Biochemist: The target is a bacterial DUF4178 domain-containing protein: MKTIKFFHPEETFVYYVEKCFCKVVYSGQQYQLLVEIHSTDDLDHVEDDAIQNNFPQVILSVDDFPVKFKSTDELSGNTIEIPQCYAEIEDEEGDISEFYYTNVNFSEDDFESDNNSLSFFKDQSGTLCLKWKGEVEDFTDESDDYIRFEVECAFSDFSKEERD

The starting minibinder is: SVRYLEKNAEIAAELQAELEMLQEELKTLHKILREGGLSPEEEAEIKAARKKTVFQIQRVQRQMQWLPFRTQDLQREEEAANGLSGENQ

Structure prediction before any mutation:
């Protein structure tokens, strides 16, 4: 089952995955992981008065995270940890900004996720799958607490592309 | 395939223009912070805007990274829809 769950104290948010992408690229003299997961905005499973109706769609991403793996085939059987969602980048003028390795997006708002654990495996059909566990800022703005989340998806959109 | 290449070029140009605009906005926000003179509340607002701009830059860069794979998907979908013709271009 392809789901995204946020274990908020008030209610568990459940989304279904519409599409997901994963690749490893060589850039900046290193291999980098990219992941992007889109939920549907179909909330037929959600009760009319649930808080989740205010957050109809989520997108989770991993951007340019350095890995030792040269391809998506090498990800299977491995877990990648991203404990802090950003690194600091200094420009030529000495100004510091963050580069975010992970992002949880609800519509126009972006939220930090920490303590990320991305476990890759193949299912019985040989399809690359991901289980991603992490914690995200409380996107409902009710607290300063982090909300635990879990993602389960299969990368059929890319892993089923013909390679020959 | 020329049709899809021309469409991708248009999308890439739009993404590049958006990226350049966001990079200029980031530069402006850095200048405001560097010059100082802000109240704690004002500084927090500028830092929040900087964070949002950084996320937007990264979203545009991500869209550019995925664009070539979208072209392959469109070509495959069109070929499947026209399977009765049996011809490559």
């Amino acid at each position: 089952m392809k789901t995204i769950k946020f274990f908020h104290p008030e209610e568990t948010f459940v989304y279904y995955v519409e599409k997901c992408f994963c690749k490893v690229v060589y850039s900046g003299q290193q291999y980098q992981l990219l992941v992007e997961i889109h939920s549907t905005d179909d909330l037929d499973h959600v009760e009319d008065d649930a808080i989740q109706n205010n957050f109809p769609q989520v997108i989770l991403s991993v951007d340019d995270f350095p890995v030792k793996f040269k391809s998506t085939d090498e990800l299977s059987g491995n877990t990648i940890e991203i404990p802090q969602c950003y690194a600091e980048i200094e420009d030529e003028e000495g100004d510091i900004s963050e580069f975010y390795y992970t992002n949880v997006n609800f519509s126009e708002d972006d939220f930090e996720s920490d303590n990320n654990s991305l476990s890759f495996f193949k299912d019985q059909s040989g399809t690359l799958c991901l289980k991603w566990k992490g914690e995200v800022e409380d996107f409902t703005d009710e607290s300063d607490d982090y909300i635990r989340f879990e993602v389960e998806c299969a990368f059929s959109d890319f892993s089923k592309e013909e390679r020959d | 395939s020329v049709r899809y290449l021309e469409k991708n070029a248009e999308i890439a140009a739009e993404l590049q223009a958006e990226l350049e605009m966001l990079q200029e906005e980031l530069k402006t926000l850095h200048k405001i912070l560097r010059e100082g003179g802000l109240s704690p509340e004002e500084e927090a607002e500028i830092k929040a805007a900087r964070k949002k701009t950084v996320f937007q830059i990264q979203r545009v860069q991500r869209q550019m990274q995925w664009l070539p794979f979208r072209t392959q998907d469109l070509q495959r979908e069109e070929e499947a829809a026209n399977g009765l013709s049996g011809e490559n271009q």

Structural biologist: Every structure and binding effect we discuss is a computed prediction, not a measurement.

Biochemist: Trial 1 makes V54I and F55L in the binder's second helix. What do the original residues touch?

Structural biologist: Both rest against the target's Y100, and F55 also meets its N103 and D110. The modelled interface improves, so this becomes the running best. I54 and L55 keep those partners, while the pose shifts and binder R50 gains a salt bridge to target E98. Branched aliphatic side chains may fit this patch better, though neither change can be credited alone.

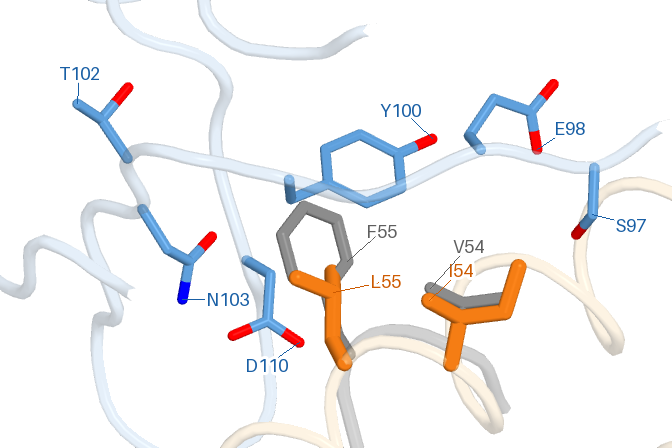
V54I and F55L near target Y100, N103 and D110, with old side chains gray, new ones orange and target residues blue. Throughout, dashed lines are the polar contacts of just the one model drawn; the text counts only contacts that most of the models share.

Biochemist: What about Q58A, in the same helix, for trial 2?

Structural biologist: Q58 hydrogen-bonds to target D63 and the backbone of Y100, and lies against F99 and Y100. The variant is a far poorer predicted binder. Alanine makes no lasting contact and the pose moves, presumably because a methyl group has neither glutamine's reach nor its hydrogen bonds.

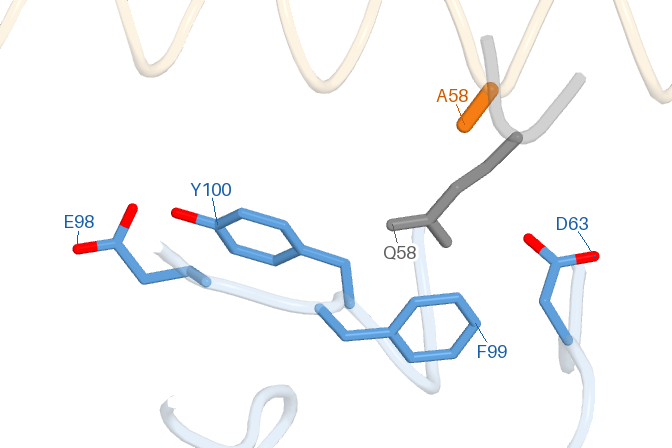
Q58A beside target D63, F99 and Y100.

Biochemist: Trial 3 combines R59S and R62H.

Structural biologist: In the running best, R59 forms a salt bridge with target D110, and R62 with target E36 and D63. The pair ranks much lower. S59 loses touch with the target, while H62 hydrogen-bonds to D63 and meets L34 but makes no salt bridge. Shorter, largely neutral side chains probably serve this acidic surface poorly.

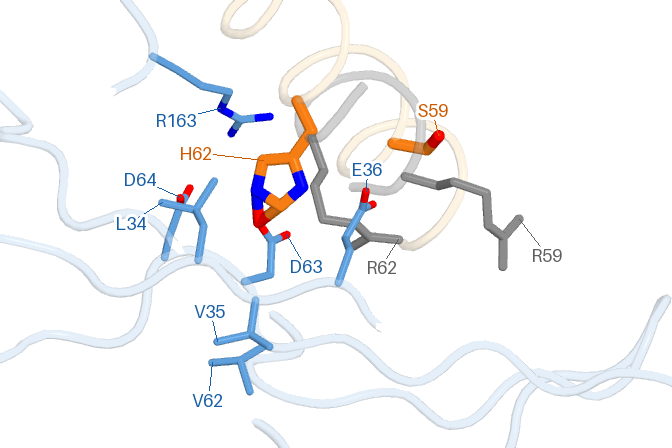
R59S and R62H with target L34, E36 and D63.

Biochemist: And R59P alone, in trial 4?

Structural biologist: This again replaces the arginine paired with target D110. The ranking is about the same, and the running best stays. Proline has no steady partner, so that bridge seems dispensable, which points to R62H as the likelier cause of the previous loss.

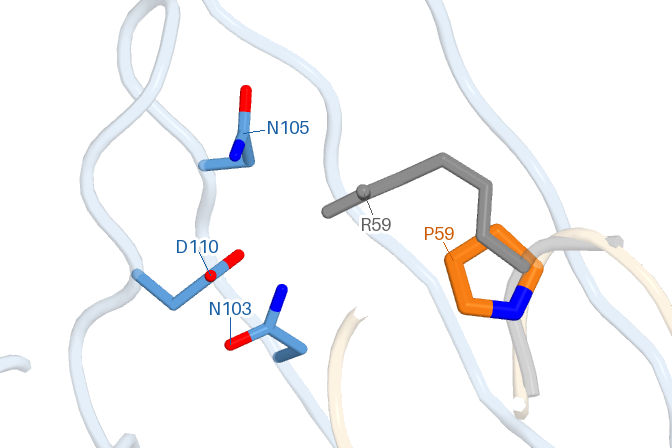
R59P near target N103, N105 and D110.

Biochemist: Trial 5 brings K51N and R62E.

Structural biologist: K51, also in the second helix, lies along target Y100 and pairs with E112, while R62 bridges to target E36 and D63. The predicted loss is large. No reliable pose emerges, so I cannot describe new contacts. Glutamate facing those carboxylates would plausibly be repelled, but removing the lysine may contribute too.

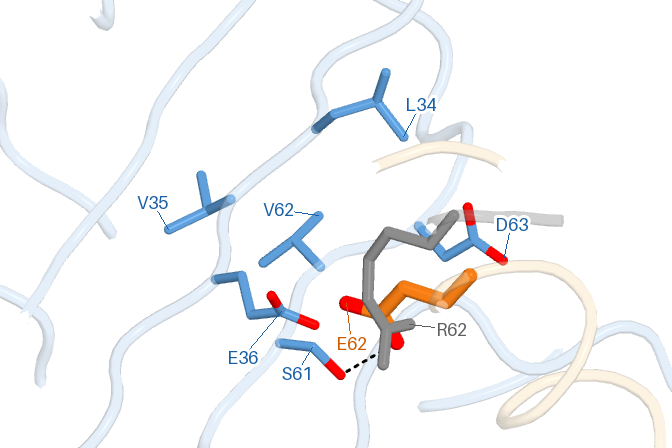
R62E with target E36, S61 and D63.

Biochemist: What does E42R do in trial 6?

Structural biologist: E42, early in the second helix, has no regular contact with the target. The ranking hardly moves. Arginine finds no partner either, so the charge reversal is probably too remote to matter.

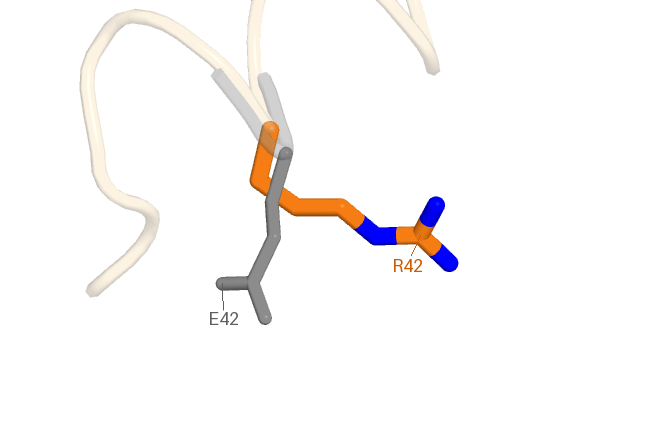
E42R, with no target residue close enough to draw.

Biochemist: Trial 7 is A44E, just along the helix.

Structural biologist: A44 also stands clear of the target. There is no appreciable predicted gain or loss. Glutamate stays out of contact, which may be why the extra charge is tolerated.

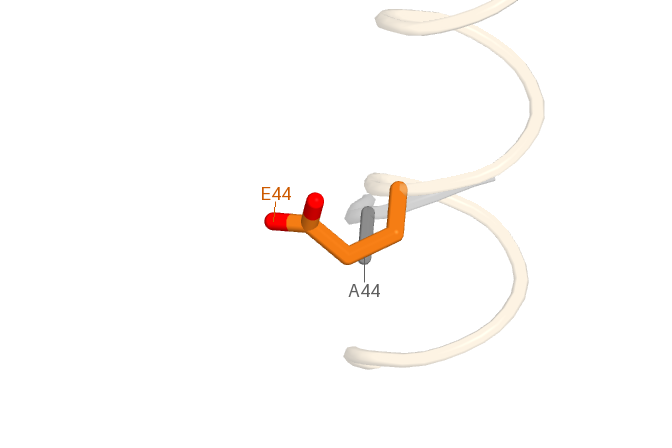
A44E, with no target residue near enough to show.

Biochemist: How does W66I fare in trial 8?

Structural biologist: W66, farther along the second helix, covers target F21, C22, K23, L34 and E36, and hydrogen-bonds to E36. The variant is a better predicted binder and becomes the running best. Isoleucine retains only F21 and E36, but the pose adjusts, bringing binder R62 against target L34 and binder F69 against target K23. The smaller hydrophobic side chain may let the helix settle more comfortably.

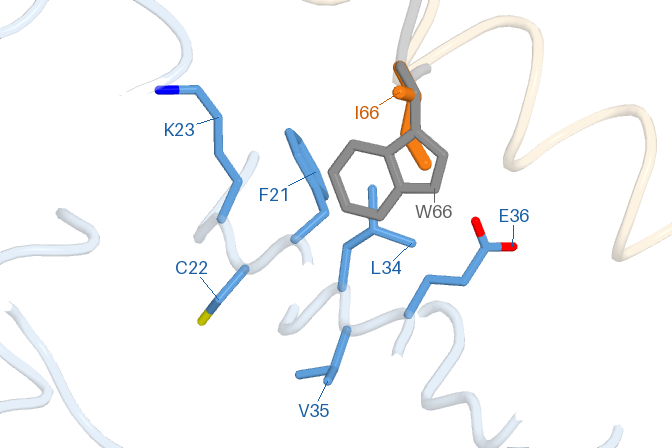
W66I with target F21, K23, L34 and E36.

Biochemist: Trial 9 pairs E41D with R70E.

Structural biologist: Both sit in the second helix without a steady target partner. The design ranks about level with the running best and is not kept. D41 remains out of contact, and E70 forms a salt bridge with target K19, perhaps too exposed to add much.

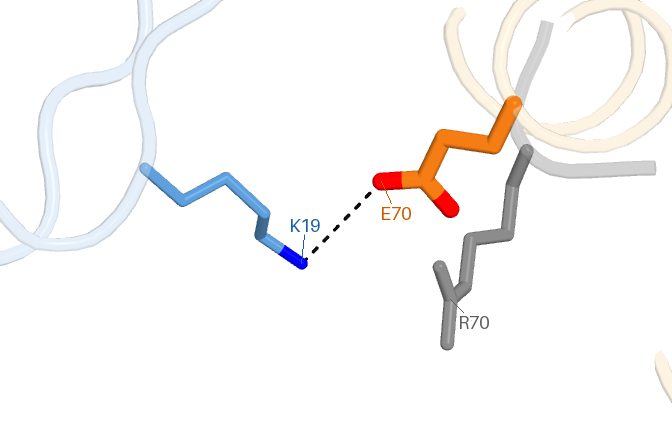
R70E beside target K19.

Biochemist: And E35D with R70E, in trial 10?

Structural biologist: E35, in the first helix, makes no lasting target contact, like R70. The modelled interface is essentially no better or worse. D35 has no partner and E70 only grazes target K19, suggesting that this pairing is loose.

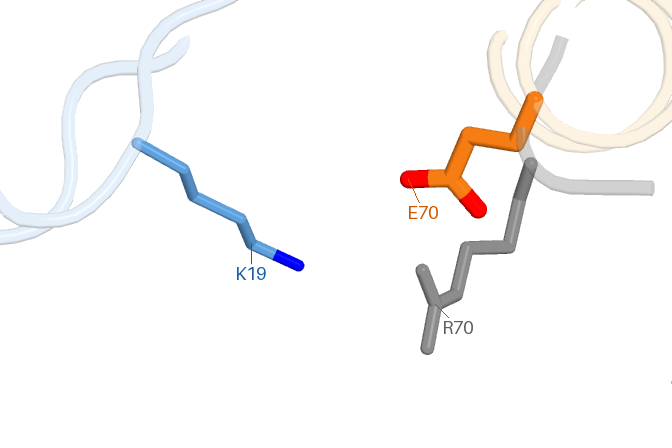
R70E and the target's K19.

Biochemist: Trial 11 tries Q58R.

Structural biologist: The glutamine still joins target D63 to the Y100 backbone and touches F99 and Y100. The modelled interface deteriorates sharply. Arginine keeps F99 and the backbone hydrogen bond and gains a salt bridge with target D64, but loses the D63 bond and the close fit against Y100. I infer that this site needs glutamine's geometry more than a complementary charge.

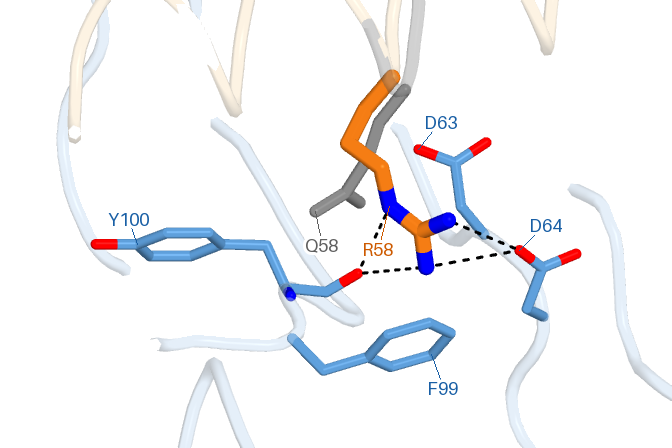
Q58R among target D63, D64, F99 and Y100.

Biochemist: What about R70E by itself, in trial 12?

Structural biologist: R70 has no consistent partner on the target, and the change leaves the ranking about where it was. This time E70 holds no contact either, so the bridge to target K19 looks incidental.

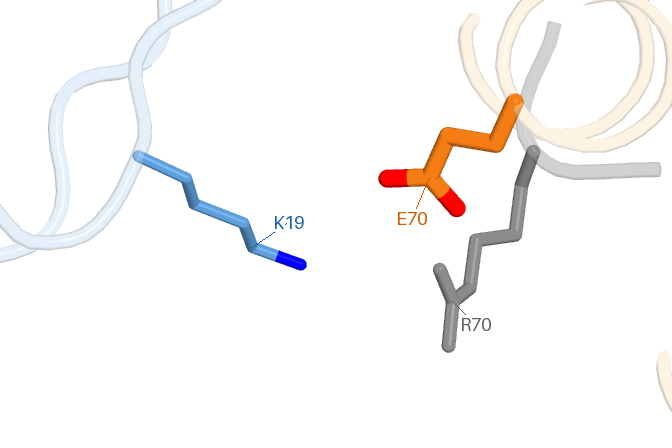
R70E shown with target K19.

Biochemist: Trial 13 makes K51L and F69Y.

Structural biologist: K51 touches target Y100 and pairs with E112, and F69, late in the second helix, leans on target F21 and K23. This design ranks lower. Leucine keeps Y100 but loses E112, while tyrosine keeps both partners and adds target V25. The missing salt bridge is a plausible cause, though the changes are not separated.

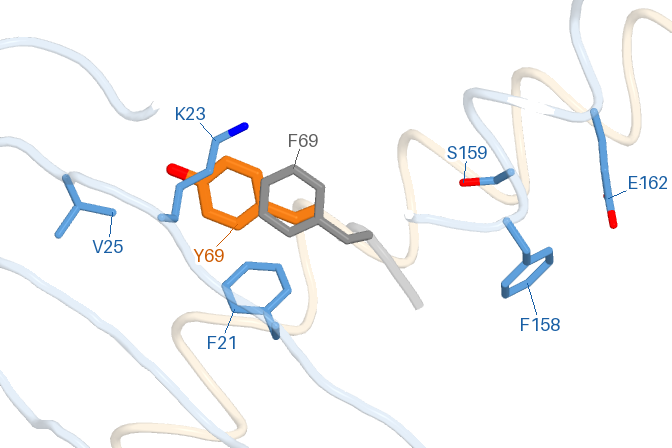
F69Y with target F21, K23 and V25.

Biochemist: Trial 14 is H30N, in the first helix.

Structural biologist: H30 rests against target D95. Predicted binding is little changed, so the running best stands. Asparagine only brushes target D91 and D95. Binder R34 gains a bridge to target E93 as binder R50 loses its bridge to E98, and these may offset each other.

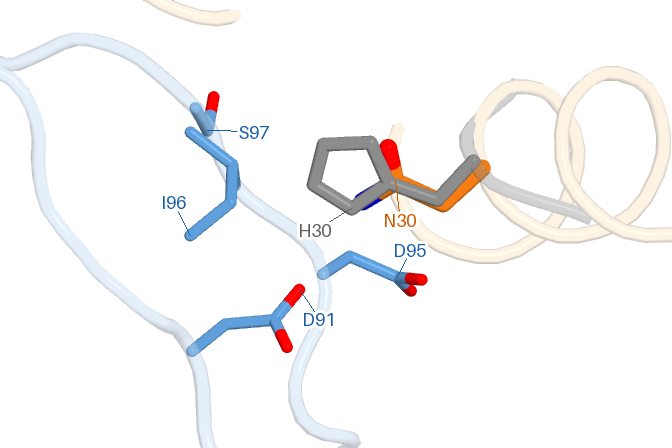
H30N near target D91 and D95.

Biochemist: Trial 15 combines Q58L and F69Q.

Structural biologist: Q58 hydrogen-bonds to target D63 and the Y100 backbone, and F69 contacts target F21 and K23. The result is a large predicted loss. The pose shifts, with leucine touching D63, F99 and Y100 but unable to form those hydrogen bonds, and Q69 losing hold of the target. Either change could hurt, although every replacement at 58 loses the D63 bond and ranks far lower.

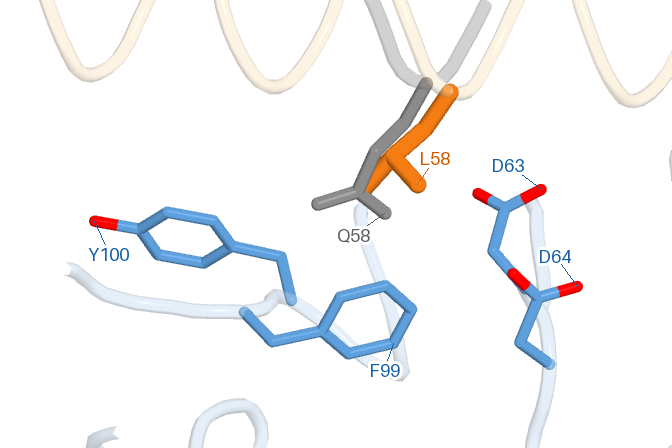
Q58L with target D63, F99 and Y100.

Biochemist: Which design is best overall?

Structural biologist: The one from trial 8, carrying V54I, F55L and W66I. It ranks higher than the start, and its interface is confidently predicted: SVRYLEKNAEIAAELQAELEMLQEELKTLHKILREGGLSPEEEAEIKAARKKTILQIQRVQRQMQILPFRTQDLQREEEAANGLSGENQ

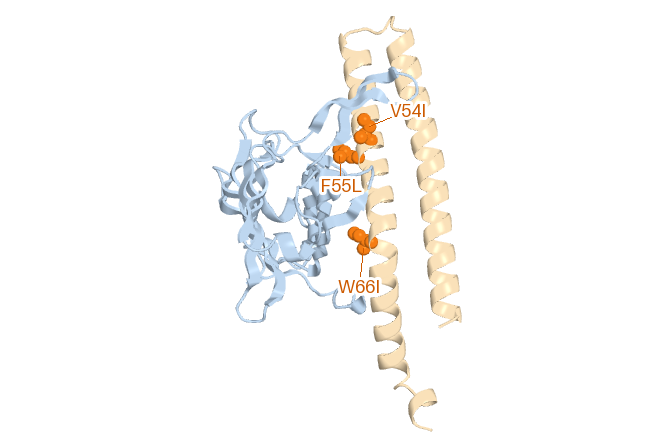
The final complex, with the target pale blue, the binder pale orange and side chains differing from the start as orange spheres.

Biochemist: What does this target want from a binder?

Structural biologist: The predictions favor an interface carried mainly by the second helix. They most clearly favor glutamine at binder position 58, hydrogen-bonding to target D63 and the Y100 backbone. They also favor arginine at 62 facing target E36 and D63, and lysine at 51 facing target E112, though those positions change only alongside others. Isoleucine and leucine at 54 and 55 suit target Y100, and isoleucine at 66 suits the patch around target F21, with phenylalanine retained beside it at 69.

The predictions argue against replacing Q58, even with a residue that offers a salt bridge, and against removing or reversing the positive charge at 51 and 62. Extra bulk at 66 is not rewarded, and the peripheral charge changes tried at 42, 44 and 70 bring no predicted gain.